User: The target is an archaeal dinitrogenase iron-molybdenum cofactor biosynthesis protein, or possibly one domain of it.

Target sequence: MKKIAFPVNDQKGIDGTISGHFGAAKYFFLVDVDEQSRDVKDQSFIDNPPHSLGGCMMPVRLLAENGANMLVVGGIGMRPLMGFRQAGITVMHNSNPDVTIGALVKDLDKLPIIDQSTCGGH

Starting nanobody, numbered sequentially: EVQLVESGGGVVQPGGSLRLSCAASGSPFRINIAAWYRQAPGKQRELVALIYGGRVTDSADSVKGRFTISRVNAKDTVYLQMNSLRPEDTALYYCYMSFRYGPLSDHYWGQGTLVTVSS

Co-folded model of the target and the binder:
């Protein structure tokens, strides 16, 4: 069982798409996935309270406290990436802004892991 | 509809203290996240302090060690204790609360309470 976080700007769930702006996303969509079947076992949203400039570390805290194992982003800065690594949260890259979260879950093993900061989240 | 009402703002000298309160009315929904924001004239609104789950807190570097966010478990009330106040803390302070409704989440803002720190 894995808990996967997706930054989102609405609450459409698996039919929605991820936000391209990790730190500016309105919510995180949390999905509990059976690793073998890829079945969605649970879904929930948490608010991502608005940040001032430079306030990117709060999402690391929020996702860690909610038990996230993985995060899928379009891009992420070095500081939050290091924070996620320290929290044991694997950060994965999605380059296609039009793909649904449901499709990302089905093809989760095809998403590359981010080992260093990539530009594209803002 | 949930409404958030701030209180406790006012005028204080540098080095003084104030305690802000934010009360949620209309429902005993589970507060998931509560936070205080502030906006000084001509500046962008900024996060001051946040409490998640009633226990885990974080605060902006500019107020760390001086401001403490807390929550009373028996009430839908969140507090900001502000100590060692400085003129640069002068701002309109806003309450933010996020509530969970099953799998969904929603949030509300208060109207703000003014804090003025002047000699």
């Amino acid at each position: 069982m894995k808990k996967i976080a997706f930054p989102v700007n609405d609450q459409k769930g698996i039919d929605g798409t991820i936000s391209g702006h990790f730190g500016a996303a309105k919510y995180f969509f949390l999905v509990d996935v059976d690793e073998q079947s890829r079945d969605v076992k649970d879904q929930s949203f948490i608010d991502n309270p608005p940040h001032s400039l430079g306030g990117c570390m709060m999402p690391v805290r929020l996702l860690a406290e909610n038990g996230a194992n993985m995060l899928v982003v379009g891009g992420i800065g070095m500081r939050p990436l290091m924070g996620f690594r320290q929290a044991g949260i694997t950060v994965m890259h999605n380059s296609n802004p039009d793909v649904t979260i449901g499709a990302l879950v089905k093809d989760l093993d095809k998403l590359p892991i981010i080992d260093q900061s990539t530009c594209g989240g803002h | 509809e949930v409404q958030l009402v701030e209180s406790g703002g006012g005028v204080v000298q540098p080095g003084g203290s104030l305690r802000l309160s934010c009360a949620a009315s209309g429902s005993p929904f589970r507060i998931n996240i509560a936070a205080w924001y502030r906006q000084a004239p001509g500046k962008q609104r900024e996060l001051v302090a946040l409490i998640y789950g009633g226990r885990v807190t974080d605060s902006a570097d500019s107020v760390k060690g001086r401001f403490t966010i807390s929550r009373v478990n028996a009430k839908d009330t969140v507090y900001l204790q502000m100590n060692s106040l400085r003129p640069e803390d002068t701002a309109l302070y806003y309450c933010y609360m996020s509530f969970r409704y099953g799998p969904l989440s929603d949030h509300y803002w208060g109207q703000g309470t003014l804090v003025t720190v002047s000699s």

Where is the site?

Advisor: It spans a target strand from Q43 to D47, a loop with P49 and P50, and a helix bearing M58, R61, L62, E65 and N66, with Q11 and Y27 nearby. All structures and outcomes here come from a structural model, so they are plausible but untested predictions.

User: The first step swaps N32Q and V56L. Binder N32, in CDR1, grazes target I46, and V56, in CDR2, rests on target E65. What happens?

Advisor: The pair is superior by the score and becomes the running best. Q32 hydrogen-bonds to the target backbone at F45 and D47 and packs on I46, while L56 reaches target R61 as well as E65. Extra reach probably helps, though neither swap can be credited alone.

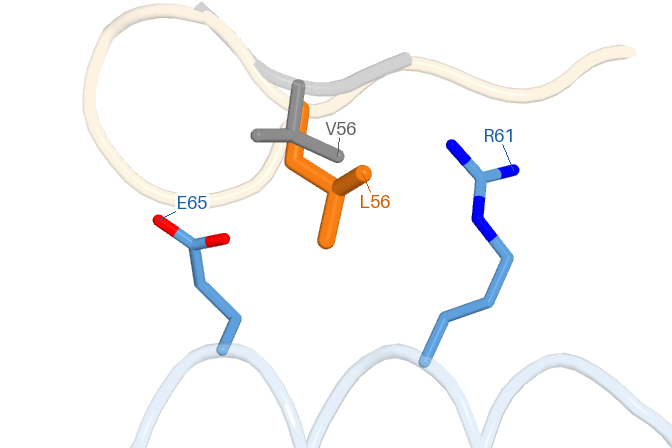
V56L beside target R61 and E65, with the old side chain gray, the new one orange and target residues blue. These views use one predicted model apiece and draw its polar contacts as dashes; the description keeps to bonds found in a majority of the models.

User: What about Y52S, D58F, Y96V and S98E? In CDR2, Y52 hydrogen-bonds to target N66 and D58 forms a salt bridge with target R61. In CDR3, Y96 and S98 both touch target D47.

Advisor: This is far inferior by the score, with no reliable pose. Several polar contacts are given up together, and binder E98 would put an acid beside target D47, so the cause is unresolved.

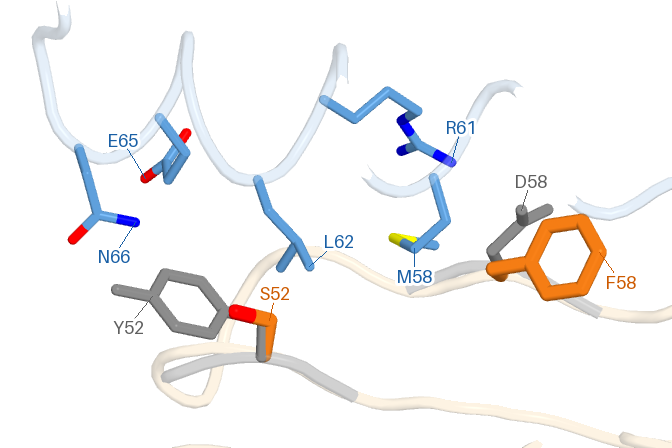
Y52S and D58F laid onto the earlier pose, with target M58, R61, L62, E65 and N66.

User: How do I33W, T57Y, D58W and S105W fare? I33 sits against target D47, P49 and L62, while T57's backbone and D58 engage target R61. S105, in CDR3, touches target F45 and has a backbone hydrogen bond to Q11.

Advisor: By the score they are far inferior, and the model cannot place the binder confidently. So many large rings may overcrowd the interface.

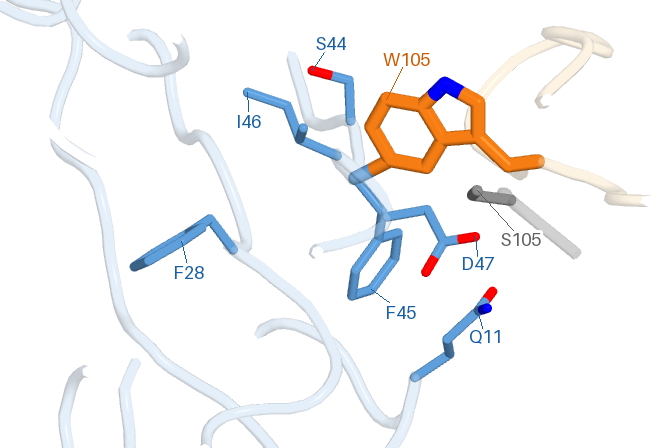
S105W near target Q11, F45, I46 and D47.

User: Take I33F, L50W, T57S and S105L. Binder L50, in CDR2, lies on target P49 and M58, and the others start as just described.

Advisor: The score is about level, so the running best stays. L105 spreads over target Y27, F45, I46 and D47, and F33 and W50 both meet target M58 and L62. Binder P103 loses its backbone bond to target F45, so gains and losses may cancel.

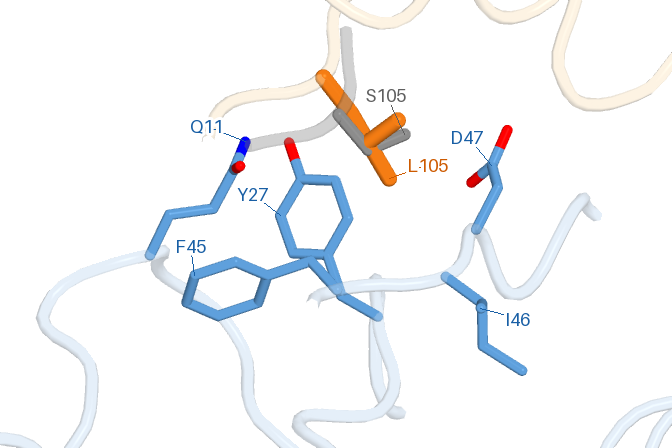
S105L with target Q11, Y27, F45, I46 and D47.

User: And S105R alone, replacing the serine beside target Q11 and F45?

Advisor: It is far inferior by the score. No trustworthy pose emerges, even with acidic target D47 nearby. A long, charged side chain may fit poorly against the ring of target F45.

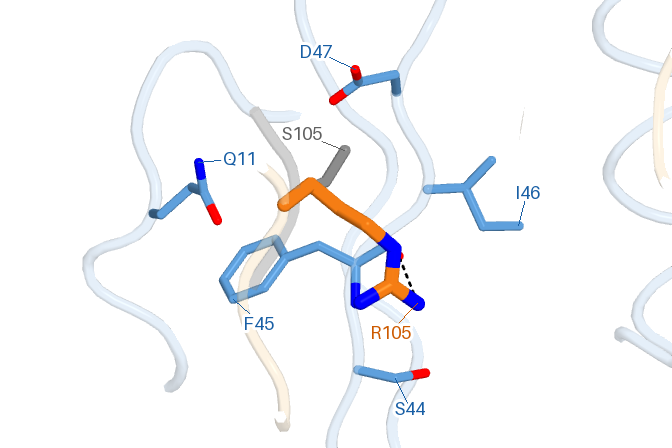
S105R near target Q11, F45 and D47.

User: What does S105V do at that same spot?

Advisor: Valine is superior by the score and joins the running best. It keeps the backbone bond to target Q11 and packs on target Y27, F45 and D47. Binder S98 gains a hydrogen bond to target D47 as H107 loses one. A compact hydrophobic group likely suits these aromatic neighbours.

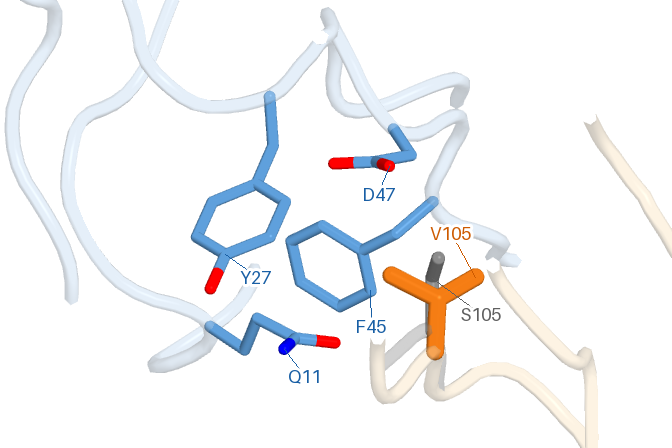
S105V with target Q11, Y27, F45 and D47.

User: Binder Y96 hydrogen-bonds to target D47 and lies against P49 and P50. What comes of Y96N?

Advisor: The result is far inferior by the score. N96 holds no lasting contact, and a regained bond from binder H107 to target D47 does not compensate. Asparagine is probably too short to reach the acid or cover the prolines.

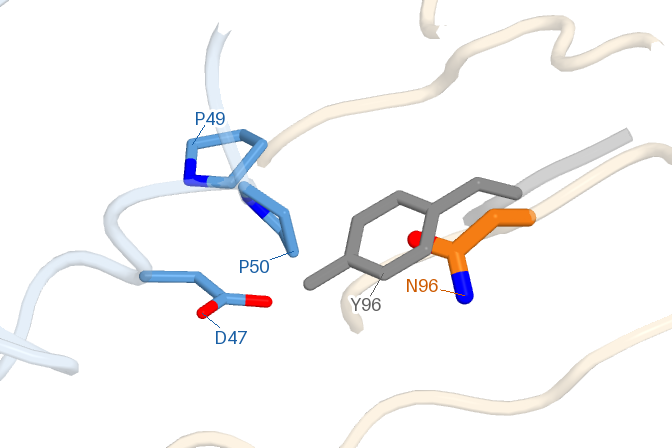
Y96N with target D47, P49 and P50.

User: Suppose L50V comes with Y96G. Both old residues touch target P49, and L50 also meets target M58.

Advisor: That combination scores as far inferior. V50 keeps only target M58, G96 has no stable contact, and binder Y52 lets go of target E65 and N66. Uncovering the target's prolines is a likely cost.

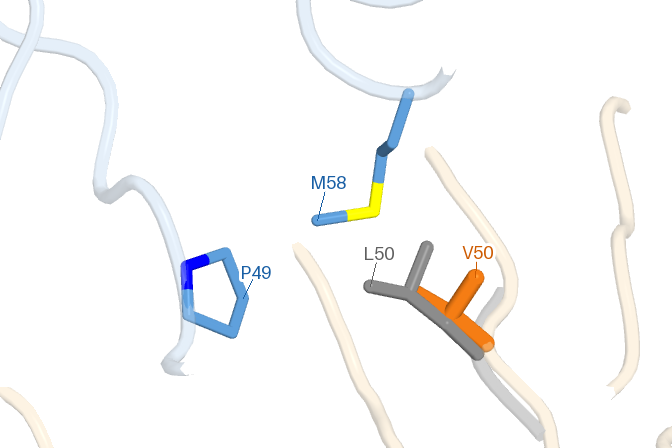
L50V with target P49 and M58.

User: The next step is Q32W, L56D, T57Q and P103I. Q32 and P103 bond to the target strand's backbone, L56 lies along the target helix, and T57's backbone bonds to target R61.

Advisor: These are inferior by the score. I103 keeps its backbone bond and adds packing on target Q43 and S44, but W32 and Q57 lose their hydrogen bonds. D56 also brings a negative charge close to target E65, which probably repels it.

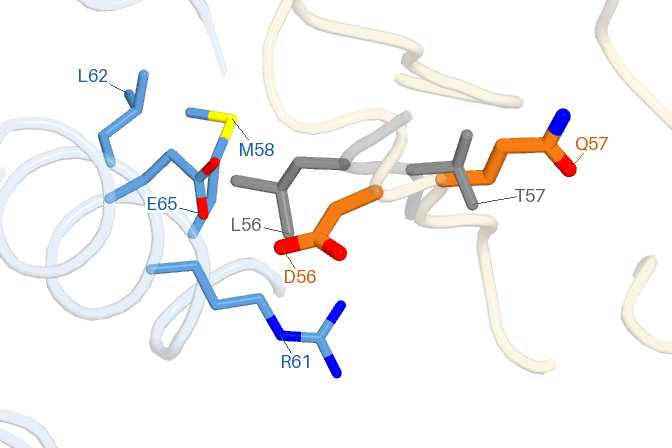
L56D and T57Q with target M58, R61, L62 and E65.

User: How does Y96H compare with the tyrosine on target D47, P49 and P50?

Advisor: By the score, histidine is inferior, though less severely than asparagine. It only brushes target D47 and leaves the prolines. A smaller ring apparently cannot span what tyrosine does.

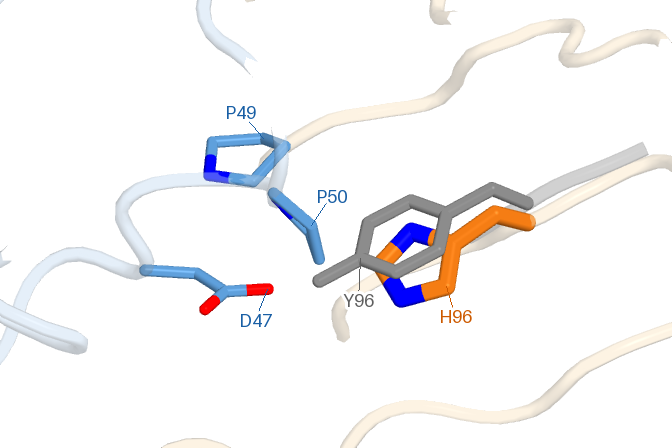
Y96H with target D47, P49 and P50.

User: Consider I33L, D58Y, S98L and V105A. I33, S98 and V105 all touch target D47, S98 through a hydrogen bond, and D58 pairs with target R61.

Advisor: The variant is far inferior by the score and has no dependable pose. Leucine cannot replace the serine's hydroxyl, and alanine offers less packing than valine, but the blame cannot be assigned.

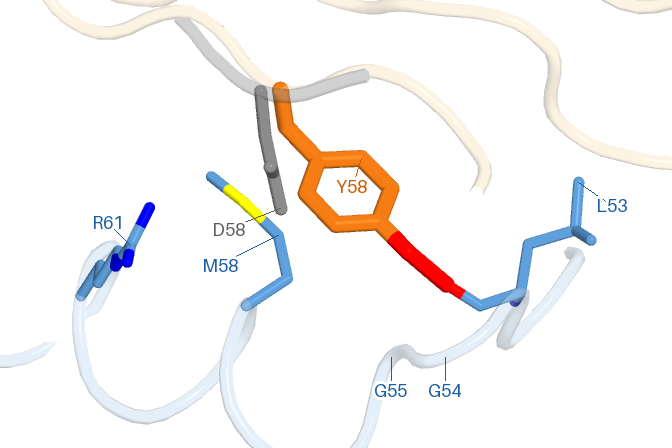
D58Y near target M58 and R61.

User: Binder L56 touches target M58, R61, L62 and E65. What about L56I?

Advisor: The score is essentially unchanged, and leucine stays. I56 packs only on target E65, so the contacts do not explain the tie. Leucine's wider coverage may matter little.

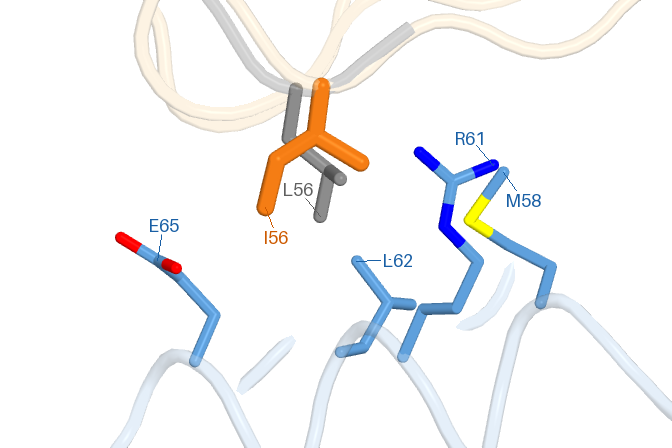
L56I with target M58, R61, L62 and E65.

User: What follows from I33T with P103G? I33 packs on target D47, P49 and L62, and P103 pairs with the backbone of target F45.

Advisor: Together they are inferior by the score. T33 retains only target P49, G103 keeps the backbone bond, and binder V105 slips off target Y27. Reduced hydrophobic packing or a floppier CDR3 could be responsible.

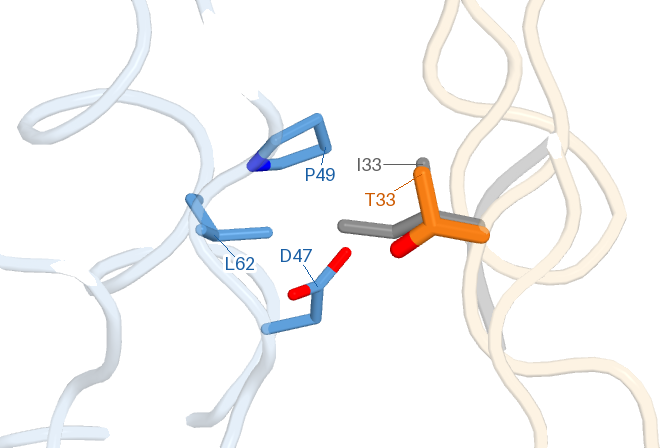
I33T with target D47, P49 and L62.

User: And I33A with Y96L, where both old residues touch target D47 and P49?

Advisor: This pair comes out far inferior by the score. Neither new residue keeps a steady contact, and binder Y52 loses its bond to target N66. The centre of the interface is probably left underfilled.

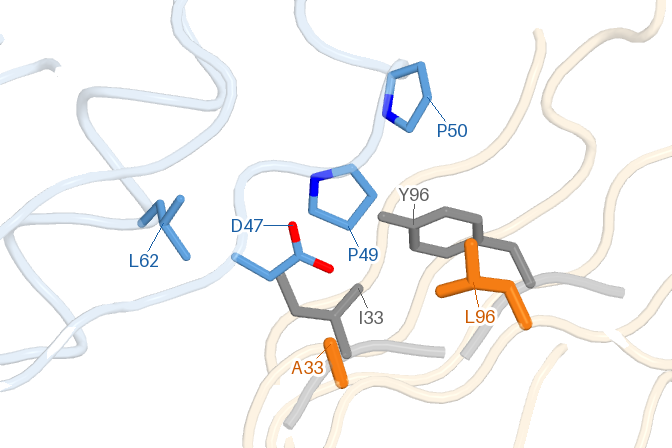
Y96L and I33A with target D47, P49, P50 and L62.

User: Try L50I, L56Y, T57Q and Y96H. L50 and Y96 share target P49, while L56 and T57 face the target helix around R61.

Advisor: The score marks this as far inferior. I50 hardly reaches the target, Q57 loses contact, and H96 keeps only target P49. Y56 packs on target R61 and E65, but binder R55 loses its salt bridge to E65. Y96H already costs something alone, and the other swaps seem to add to that.

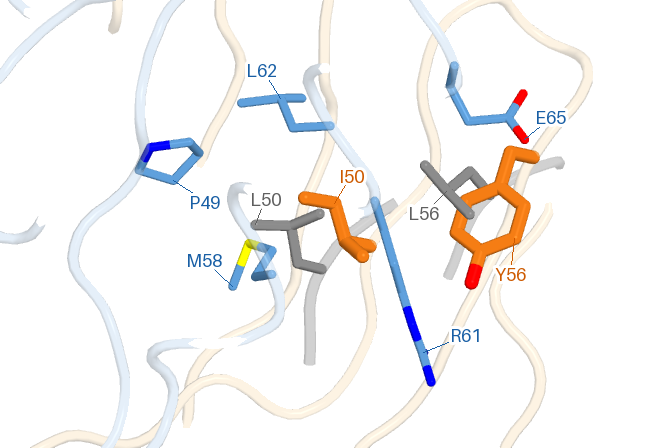
L56Y and L50I with target P49, M58, R61, L62 and E65.

User: What about Y52H, G54P, D58M and H107P? Y52 packs on target L62, E65 and N66 and hydrogen-bonds to N66. D58 touches target M58 and pairs with R61. G54 has no steady contact, and H107 skims target D47.

Advisor: This set is superior by the score and becomes the running best. H52 keeps target L62 and the bond to N66. Binder M58 packs on target M58 and R61, so the salt bridge is dispensable here. The new prolines add no contacts but may stiffen their loops. Any of these swaps could drive the gain.

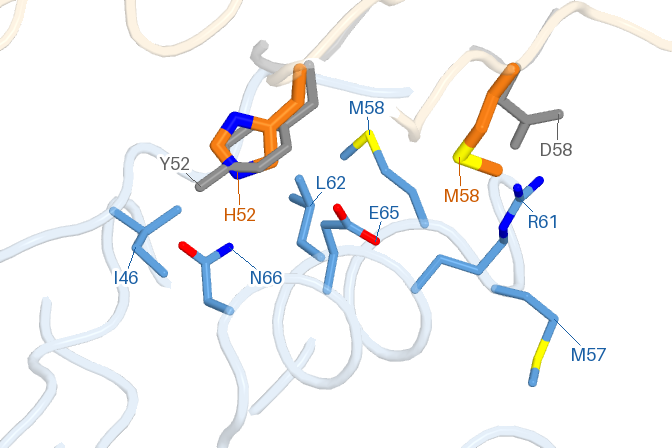
Y52H and D58M with target M58, R61, L62, E65 and N66.

User: Binder S98 touches and hydrogen-bonds to target D47. How does S98F do?

Advisor: It is far inferior by the score, and no convincing pose is found. Phenylalanine removes the hydroxyl and probably crowds a tight spot beside the acid.

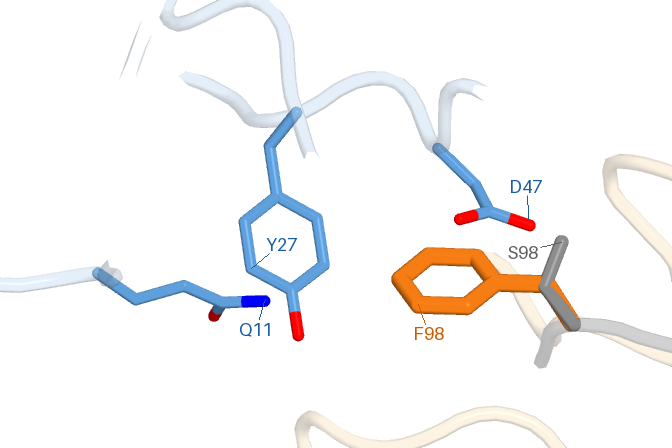
S98F near target Q11, Y27 and D47.

User: Which design is best overall?

Advisor: The one carrying N32Q, Y52H, G54P, V56L, D58M, S105V and H107P. It is far superior to the start by the score, and its interface is predicted with confidence.

Final sequence: EVQLVESGGGVVQPGGSLRLSCAASGSPFRIQIAAWYRQAPGKQRELVALIHGPRLTMSADSVKGRFTISRVNAKDTVYLQMNSLRPEDTALYYCYMSFRYGPLVDPYWGQGTLVTVSS

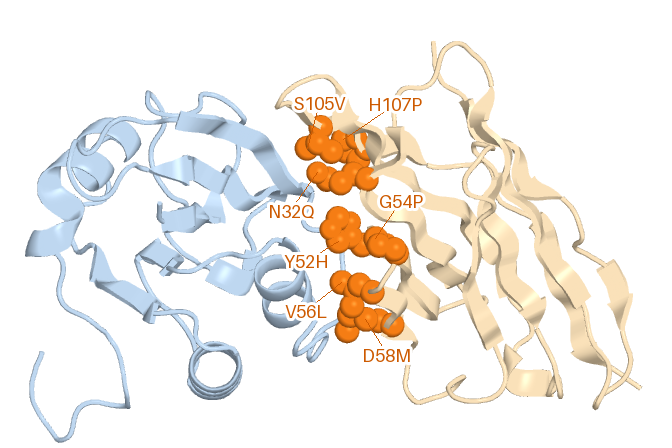
The final complex, with the target pale blue, the binder pale orange and side chains that differ from the start as orange spheres.

User: So what does this target want from a binder?

Advisor: The predictions favor a core built around target D47, P49 and P50. Binder Y96 bonds to the acid and covers the prolines, a small hydroxyl-bearing S98 bonds alongside it, and I33, L50, Y37 and W109 supply packing. Valine at binder 105 suits target Y27 and F45, while Q32 and P103 bond to the target strand's backbone.

Along the target helix, the best design uses H52 to bond to N66, R55 to pair with E65, and hydrophobic side chains at binder 56 and 58, although support here comes mostly from grouped swaps.

Single swaps argue against smaller side chains at binder 96, phenylalanine at 98 and arginine at 105. Grouped swaps suggest, less firmly, avoiding a small residue at 33, an acid at 56 and aromatic rings at 58.